Interviewer: The target is a Barstar (barnase inhibitor) domain-containing protein.

Target sequence: MNTFNFSLNLAEPAASGVYRVANSDLDSIAALGRDAGLRLCRIDLQGCSSKPMLLMRLAAQLDFPIGFGRNWDALMDGLRDLSWLPAKGGYALLLEDAAELQSVAKKDFDVLLELLDDVAKEWAQDGIAFVAFVGLLTGDEVEPDERTSQADDLDEDDDEEEAASR

Starting minibinder: RRRRRRRRRRLRRRLRALKRRARIFLAILDRITSYPPPNGRRANILKRIFRAQMREVDRELARLD

Modelled complex:
Amino acid sequence: MNTFNFSLNLAEPAASGVYRVANSDLDSIAALGRDAGLRLCRIDLQGCSSKPMLLMRLAAQLDFPIGFGRNWDALMDGLRDLSWLPAKGGYALLLEDAAELQSVAKKDFDVLLELLDDVAKEWAQDGIAFVAFVGLLTGDEVEPDERTSQADDLDEDDDEEEAASR
Amino acid sequence: RRRRRRRRRRLRRRLRALKRRARIFLAILDRITSYPPPNGRRANILKRIFRAQMREVDRELARLD
């Protein structure tokens, strides 16, 4: 009798965090999140170019209670609660079409990603997966990150490859 | 029996769909960066886990042959 558990581990609490993805990949990610038992929260950021608009869309599409404050601290508190959006397996936030926000309101975009990463760490400490996928234009995001990834690659792999070839 | 054959066929179909979806996600992970940079270690952990799951799926599909 089979007792193995086939999961794609997207609902793994250790995978909690923020991921920059091609916007065209979000539908595939949604399917994987659904199969993993995550509650999918899709946030449409098309045409979103300001902090007030961002906070309004997040509150509306996450069904925040009436009286939600329009500031970062209120957003943080709401994302750490989510009791009005119960989830058995955790949360997957899909931020669609975020490239305009990144290009026009980069400071607020960076604050949002830092906030989401902090929230994801807290959910992971509680044993609940929280993954945020930010749909962007692929080329613009890959190039700024290349230098730091390069250093990590050099440090991690040198010895193991030489030992394996013996 | 016909019921056992039907159940094997459903399981085989589900395992193949799961493998296809895992391949799609691995390709997605190859194209992404994590935040904050250089936070690619989370993506690498997910890749390792998904590859192990795919090997388990392949073993089970072989058993169903």

Every structure and binding effect discussed here is inferred by computation, and none is measured.

What happens with R31M/S34T, in the binder's first helix and the loop after it?

Designer: Neither old residue has an identifiable partner, because the starting design cannot be placed reliably on the target. The variant is less likely to bind, by the model, so the start remains the incumbent, the best design so far. The variant's placement is also uncertain, leaving the loss unexplained.

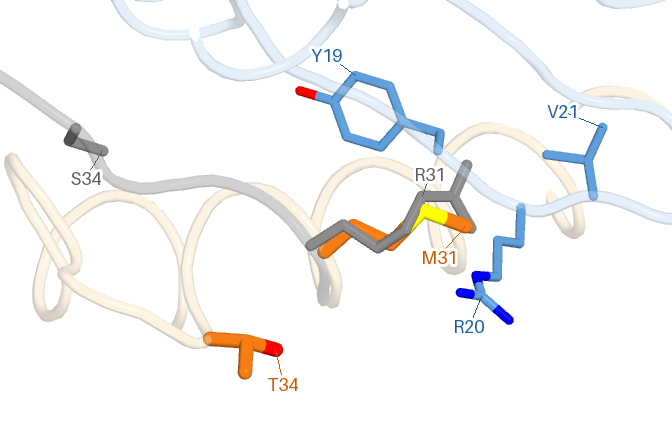
R31M/S34T near target Y19, R20 and V21, with the old binder overlaid on the new pose, old side chains gray, new ones orange and target residues blue. Each close-up shows one of several predicted models, with close polar atoms joined by dashes; the discussion ignores those that don't recur across predictions.

Interviewer: What about R41K, in the second helix?

Designer: Binder R41 has no known partner. Predicted affinity is about the same. The lysine keeps the positive charge and makes no lasting contact with the target.

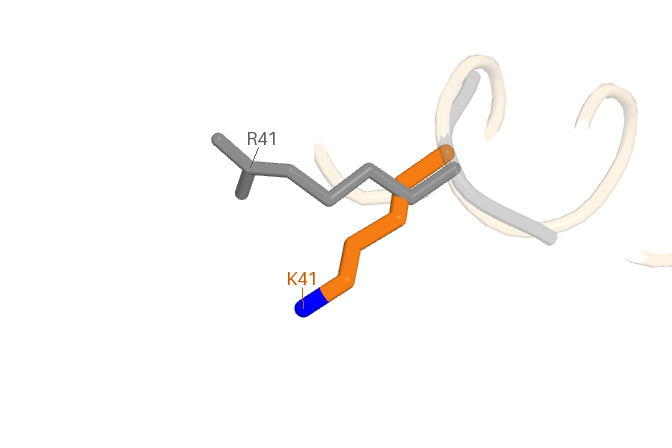
R41K, with no target residue near enough to draw.

Interviewer: And I24R/T33E, in the first helix and the loop?

Designer: These put charges at two positions whose contacts are unknown. The model sees no real change, and still gives no dependable arrangement.

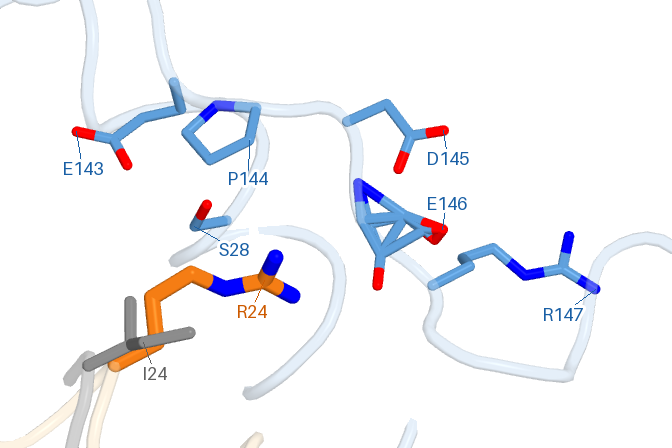
I24R with target S28 and E143 through R147.

Interviewer: Suppose that isoleucine becomes aromatic, with I24Y?

Designer: Again, binder I24 has no assignable contact. The variant is about as likely to bind as the incumbent, by the model, and where the tyrosine would meet the target is unresolved.

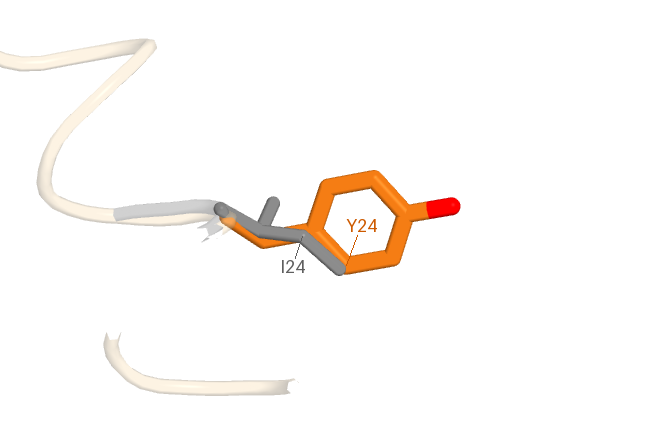
I24Y, with no target residue within drawing range.

Interviewer: What does R63A do?

Designer: It removes a charge near the end of the second helix, where contacts are undefined. Predicted affinity holds roughly level, and the binding site stays uncertain.

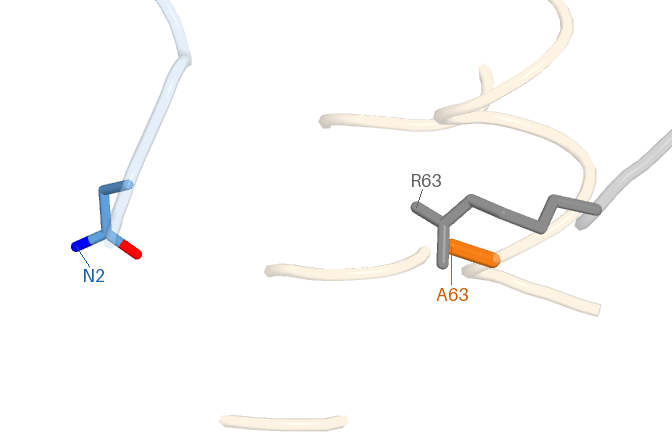
R63A with target N2.

Interviewer: How about R31N/V57L, one replacement in each helix?

Designer: Neither old side chain can be paired with a target residue. There is no appreciable predicted gain or loss, and no trustworthy pose emerges. The starting design is still the incumbent.

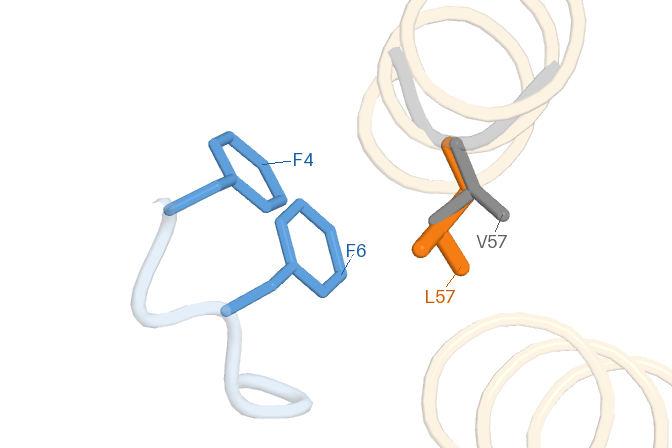
V57L with target F4 and F6.

Interviewer: And P38H, in the loop?

Designer: It replaces a rigid proline whose partners are unknown. The prediction is essentially unchanged. Histidine allows the backbone more freedom, but the binder's placement remains unsettled.

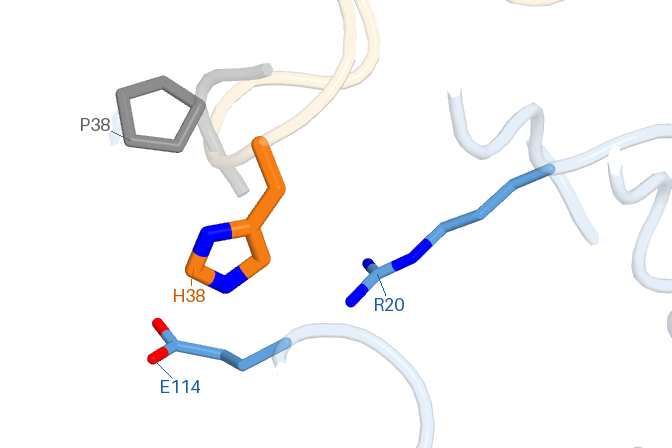
P38H with target R20 and E114.

Interviewer: What comes of L46Y/I49K, in the second helix?

Designer: Both old residues are hydrophobic, without established contacts. This variant is predicted to bind more tightly and becomes the incumbent, now with a defined pose. Binder Y46 hydrogen-bonds to the backbone of target L10 and rests against target L10, A15 and Y19. Binder K49 forms a salt bridge with target E12. A ring with a polar tip and a complementary charge plausibly fix the helix in place, though their contributions cannot be separated.

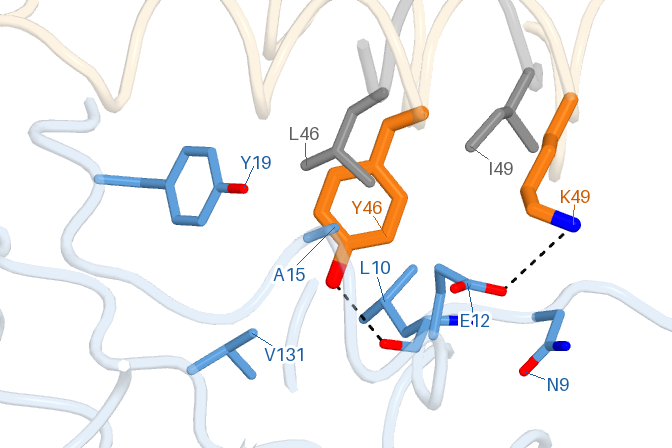
L46Y/I49K with target N9, L10, E12, A15, Y19 and V131.

Interviewer: In the same helix, what about R41A/I45E?

Designer: Binder R41 has no persistent partner, while I45 lies against target A14 and A15. The result is a predicted loss, and the pose becomes uncertain again. Glutamate probably suits that small nonpolar patch poorly, especially near target E12, but R41A may also contribute.

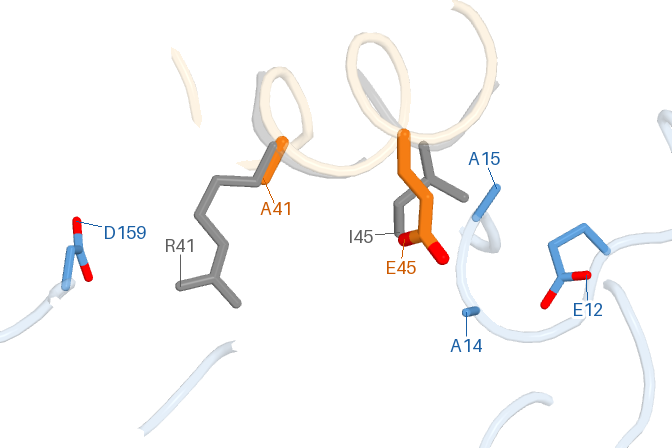
R41A/I45E overlaid on the earlier pose, with target E12, A14, A15 and D159.

Interviewer: And R42G/V57A, toward opposite ends of that helix?

Designer: Binder R42 hydrogen-bonds to the backbone of target S16, contacts target G17 and Y19, and forms a salt bridge with target D117. Binder V57 touches target F6. Predicted affinity is higher, and both replacements carry forward.

G42 only grazes target A15 and Y19, and A57 has no regular contact. The binder shifts, however: its A22 meets target L8, its S34 meets target Y19, and its Y35 makes a backbone hydrogen bond with target V18. Removing bulk may permit a better overall fit, worth more than the lost salt bridge.

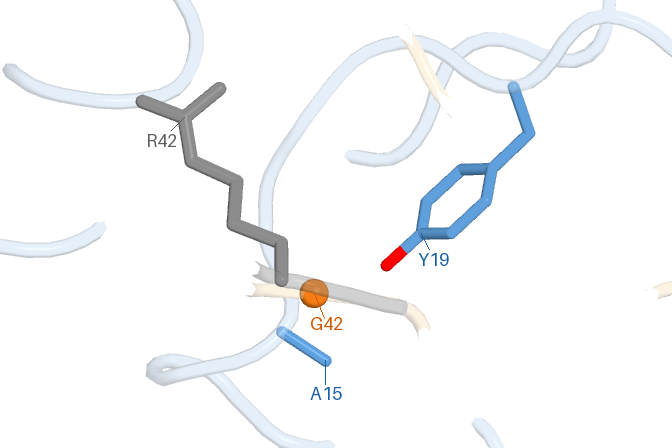
R42G with target A15 and Y19.

Interviewer: What does L18F do in the first helix?

Designer: Binder L18 sits against target F6, S7 and L8. Predicted affinity hardly moves, so leucine stays. The phenylalanine contacts target F4, F6 and L8. As the pose shifts, binder R14 and R21 reach target F6 and binder A57 reaches target F4, while binder S34 leaves target Y19. This patch seems to accept either hydrophobic side chain.

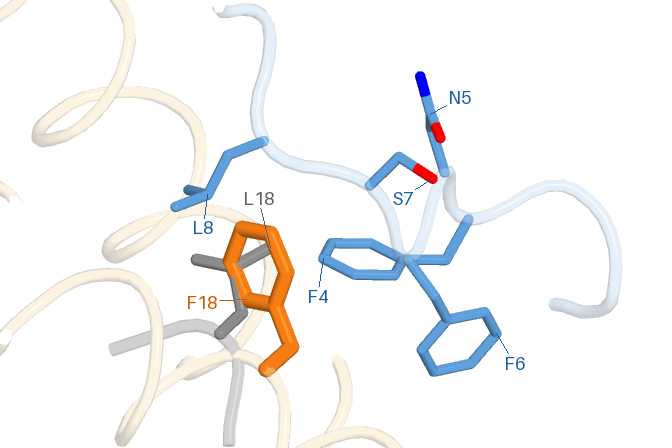
L18F with target F4 through L8.

Interviewer: And Y35H, in the loop?

Designer: Binder Y35 has that backbone bond to target V18 and nestles among target V18, L113, E114 and D117. The variant is about equally likely to bind, by the model, and the incumbent stands. Yet histidine keeps no stable contact, and the shifted binder's S34 leaves target Y19. The contacts do not explain why this costs so little.

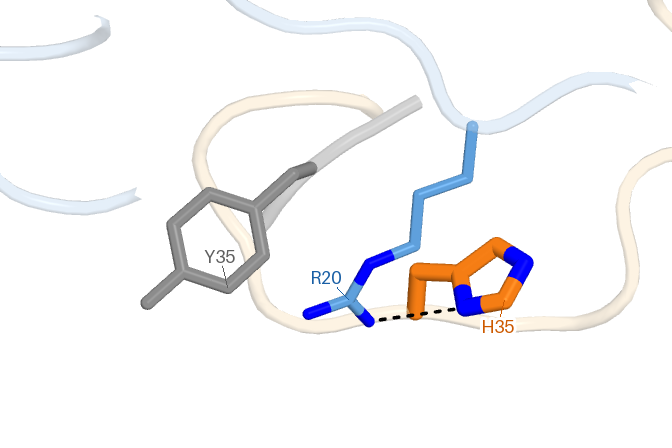
Y35H with target R20.

Interviewer: What if G42R/Y46L restores two starting residues?

Designer: Binder G42 skims target A15 and Y19, while Y46 bonds to the backbone of target L10 and covers target L10, A15 and Y19. Predicted affinity is far lower. R42 regains its links to target S16, Y19 and D117, but L46 touches only target Y19. The pose moves, separating binder A22 from target L8 and binder F50 from target L10. Both the returning bulk and the missing tyrosine bond could be responsible.

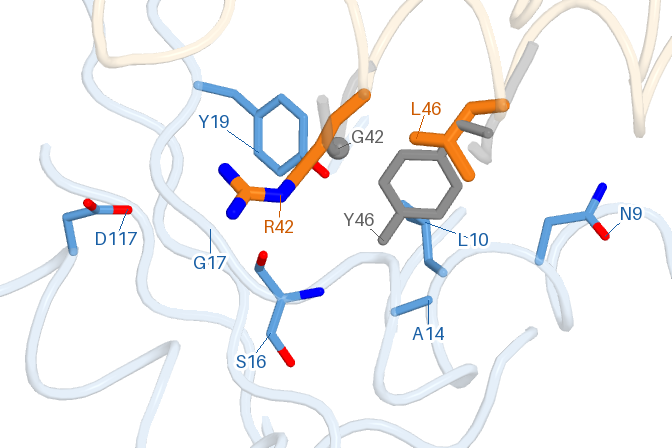
G42R/Y46L with target residues including L10, S16, Y19 and D117.

Interviewer: How does R5W/G42M fare?

Designer: Binder R5, early in the first helix, has no consistent partner, and G42 has only its light touch on target A15 and Y19. This is a large predicted loss, with no reliable pose remaining. Methionine may crowd a place where the helix approaches the target closely, but the tryptophan's effect is not separated out.

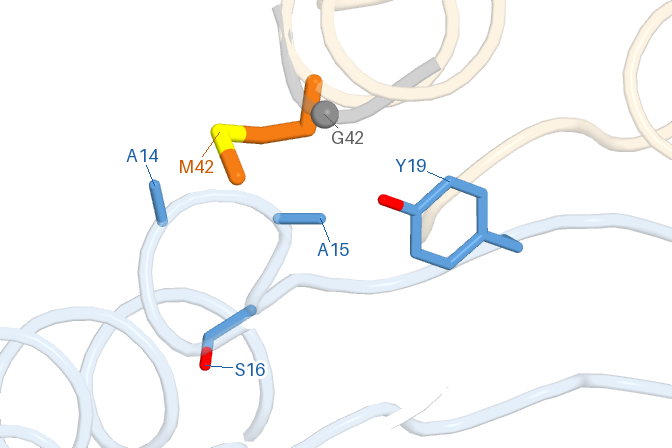
G42M overlaid on the earlier pose, with target A14, A15, S16 and Y19.

Interviewer: What about A22L, in the first helix?

Designer: Binder A22 touches target L8. The variant is more likely to bind, by the model, and takes over as incumbent. Leucine meets the same residue, probably with fuller hydrophobic contact. The pose also adjusts: binder R14 contacts target F6, and binder R21 bonds to that residue's backbone. Binder Y35 trades target V18, backbone bond included, for target R20, and binder S34 leaves target Y19, so the benefit may not be purely local.

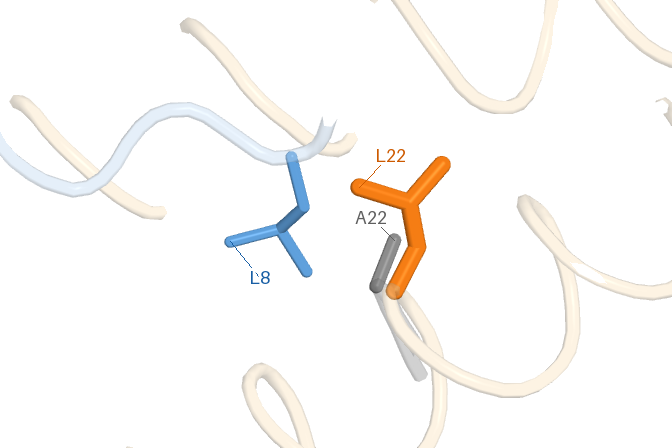
A22L with target L8.

Interviewer: And L22Y/Y46L?

Designer: Binder L22 leans on target L8, while Y46 holds target L10, A15 and Y19. The variant is predicted to bind more weakly. Y22 merely brushes target F4, N5 and F6, and L46 keeps target L10 and A15 but lacks the hydrogen bond.

In the shifted pose, binder R21 exchanges target F6 and L32 for a salt bridge with target D35. Binder T33 and Y35 gain backbone bonds to target R20 and V18, while binder N39 loses its bond to target R20. The new links apparently fail to compensate. Both variants containing Y46L are predicted losses, though neither isolates it.

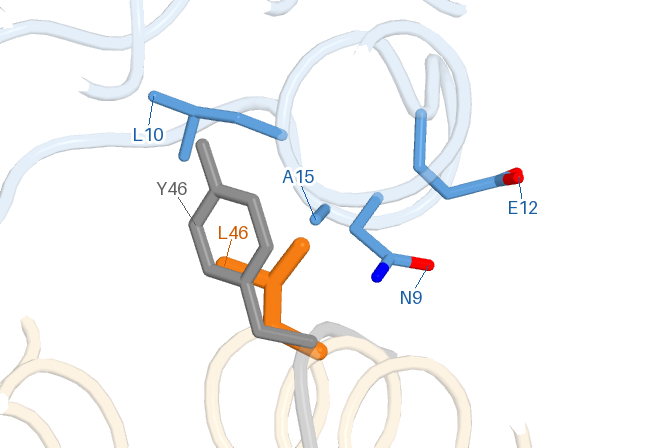
Y46L with target N9, L10, E12 and A15.

Interviewer: What happens with I32A, in the loop?

Designer: Binder I32 lies against target Y19 and V21. The replacement brings a predicted gain and joins the incumbent. Alanine retains target V21, and the binder resettles so that its L29 meets target Y19 and its T33 hydrogen-bonds with target R20, including backbone to backbone. Binder Y35 and N39 give up their contacts with that arginine. The smaller side chain likely lets the loop lie closer along the target's strand.

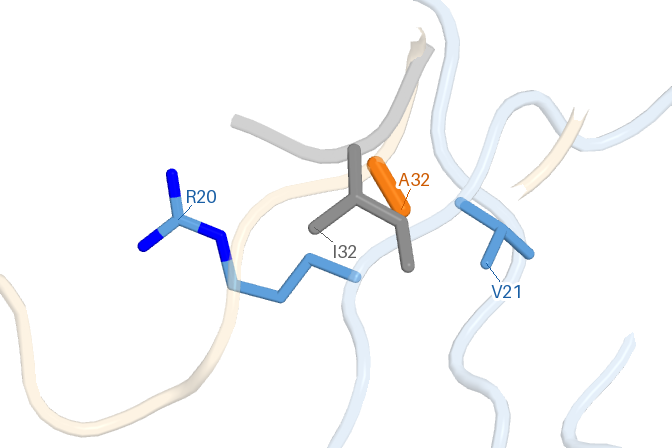
I32A with target R20 and V21.

Interviewer: And P36K, further along the loop?

Designer: Binder P36 makes only glancing contact with target D117. Predicted affinity is lower, so proline stays. The lysine forms a salt bridge with target E114, but the pose shifts, and binder Y46 and K49 no longer press against target E12. That disturbance, or the loss of proline's rigidity, may outweigh the new charge pair.

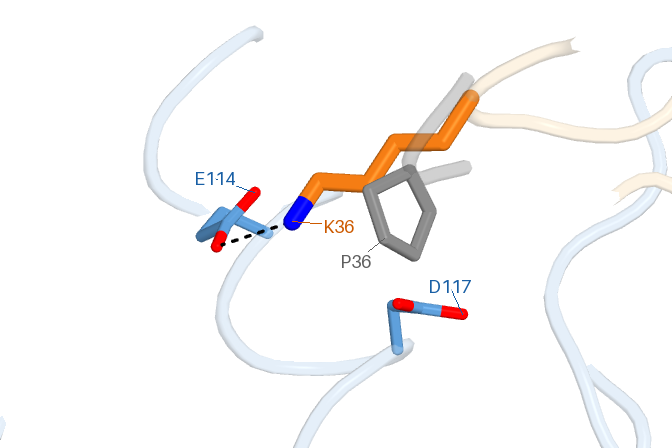
P36K with target E114 and D117.

Interviewer: Which design comes out best overall?

Designer: The one carrying A22L/I32A/R42G/L46Y/I49K/V57A. By the model, it is far more likely to bind than the start, and its interface is confidently predicted.

Final sequence: RRRRRRRRRRLRRRLRALKRRLRIFLAILDRATSYPPPNGRGANIYKRKFRAQMREADRELARLD

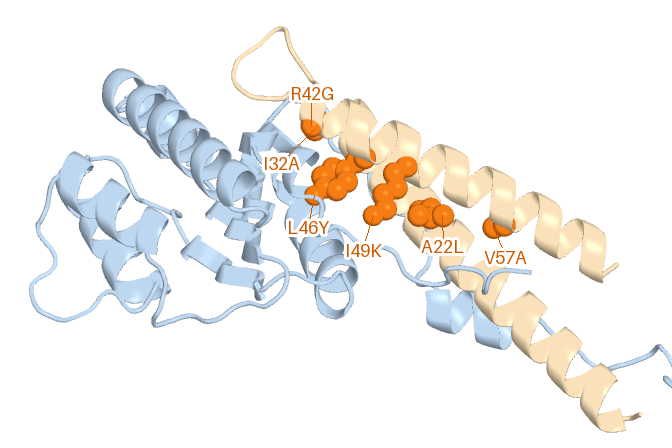
The whole final complex, with the target pale blue, the binder pale orange and side chains that differ from the start as orange spheres.

Interviewer: So what does this target want from a binder?

Designer: The predictions favor a hydrophobic face on the first helix. Binder L11, L15 and L18 gather around target F6, with the last two also meeting target F4, and position 18 tolerates phenylalanine. Leucine is preferred over alanine at 22, against target L8. Binder F25 contacts target L10, L32 and F133, and binder R31 pairs with target D25, although neither role is tested alone.

In the loop, they favor a small residue at 32, with binder T33 and Y35 bonding backbone to backbone with target R20 and V18. Tyrosine itself appears dispensable at 35, while proline is preferred over lysine at 36.

On the second helix, they favor glycine at 42, whose backbone bonds to target Y19, and a nonpolar residue at 45 over target A14 and A15. Tyrosine at 46 reaches the backbone of target L10, lysine at 49 pairs with target E12, and binder F50 covers target L8 through L10. These preferences are less certain individually, since they rest on paired replacements or, for F50, on contacts alone.

The predictions argue against bulk at 42, an acid at 45, leucine at 46 and perhaps tyrosine at 22, with the same caution about pairs. They also discourage adding a salt bridge at the expense of the surrounding fit, since variants that gain one with target D117, D35 or E114 are still predicted to bind more weakly.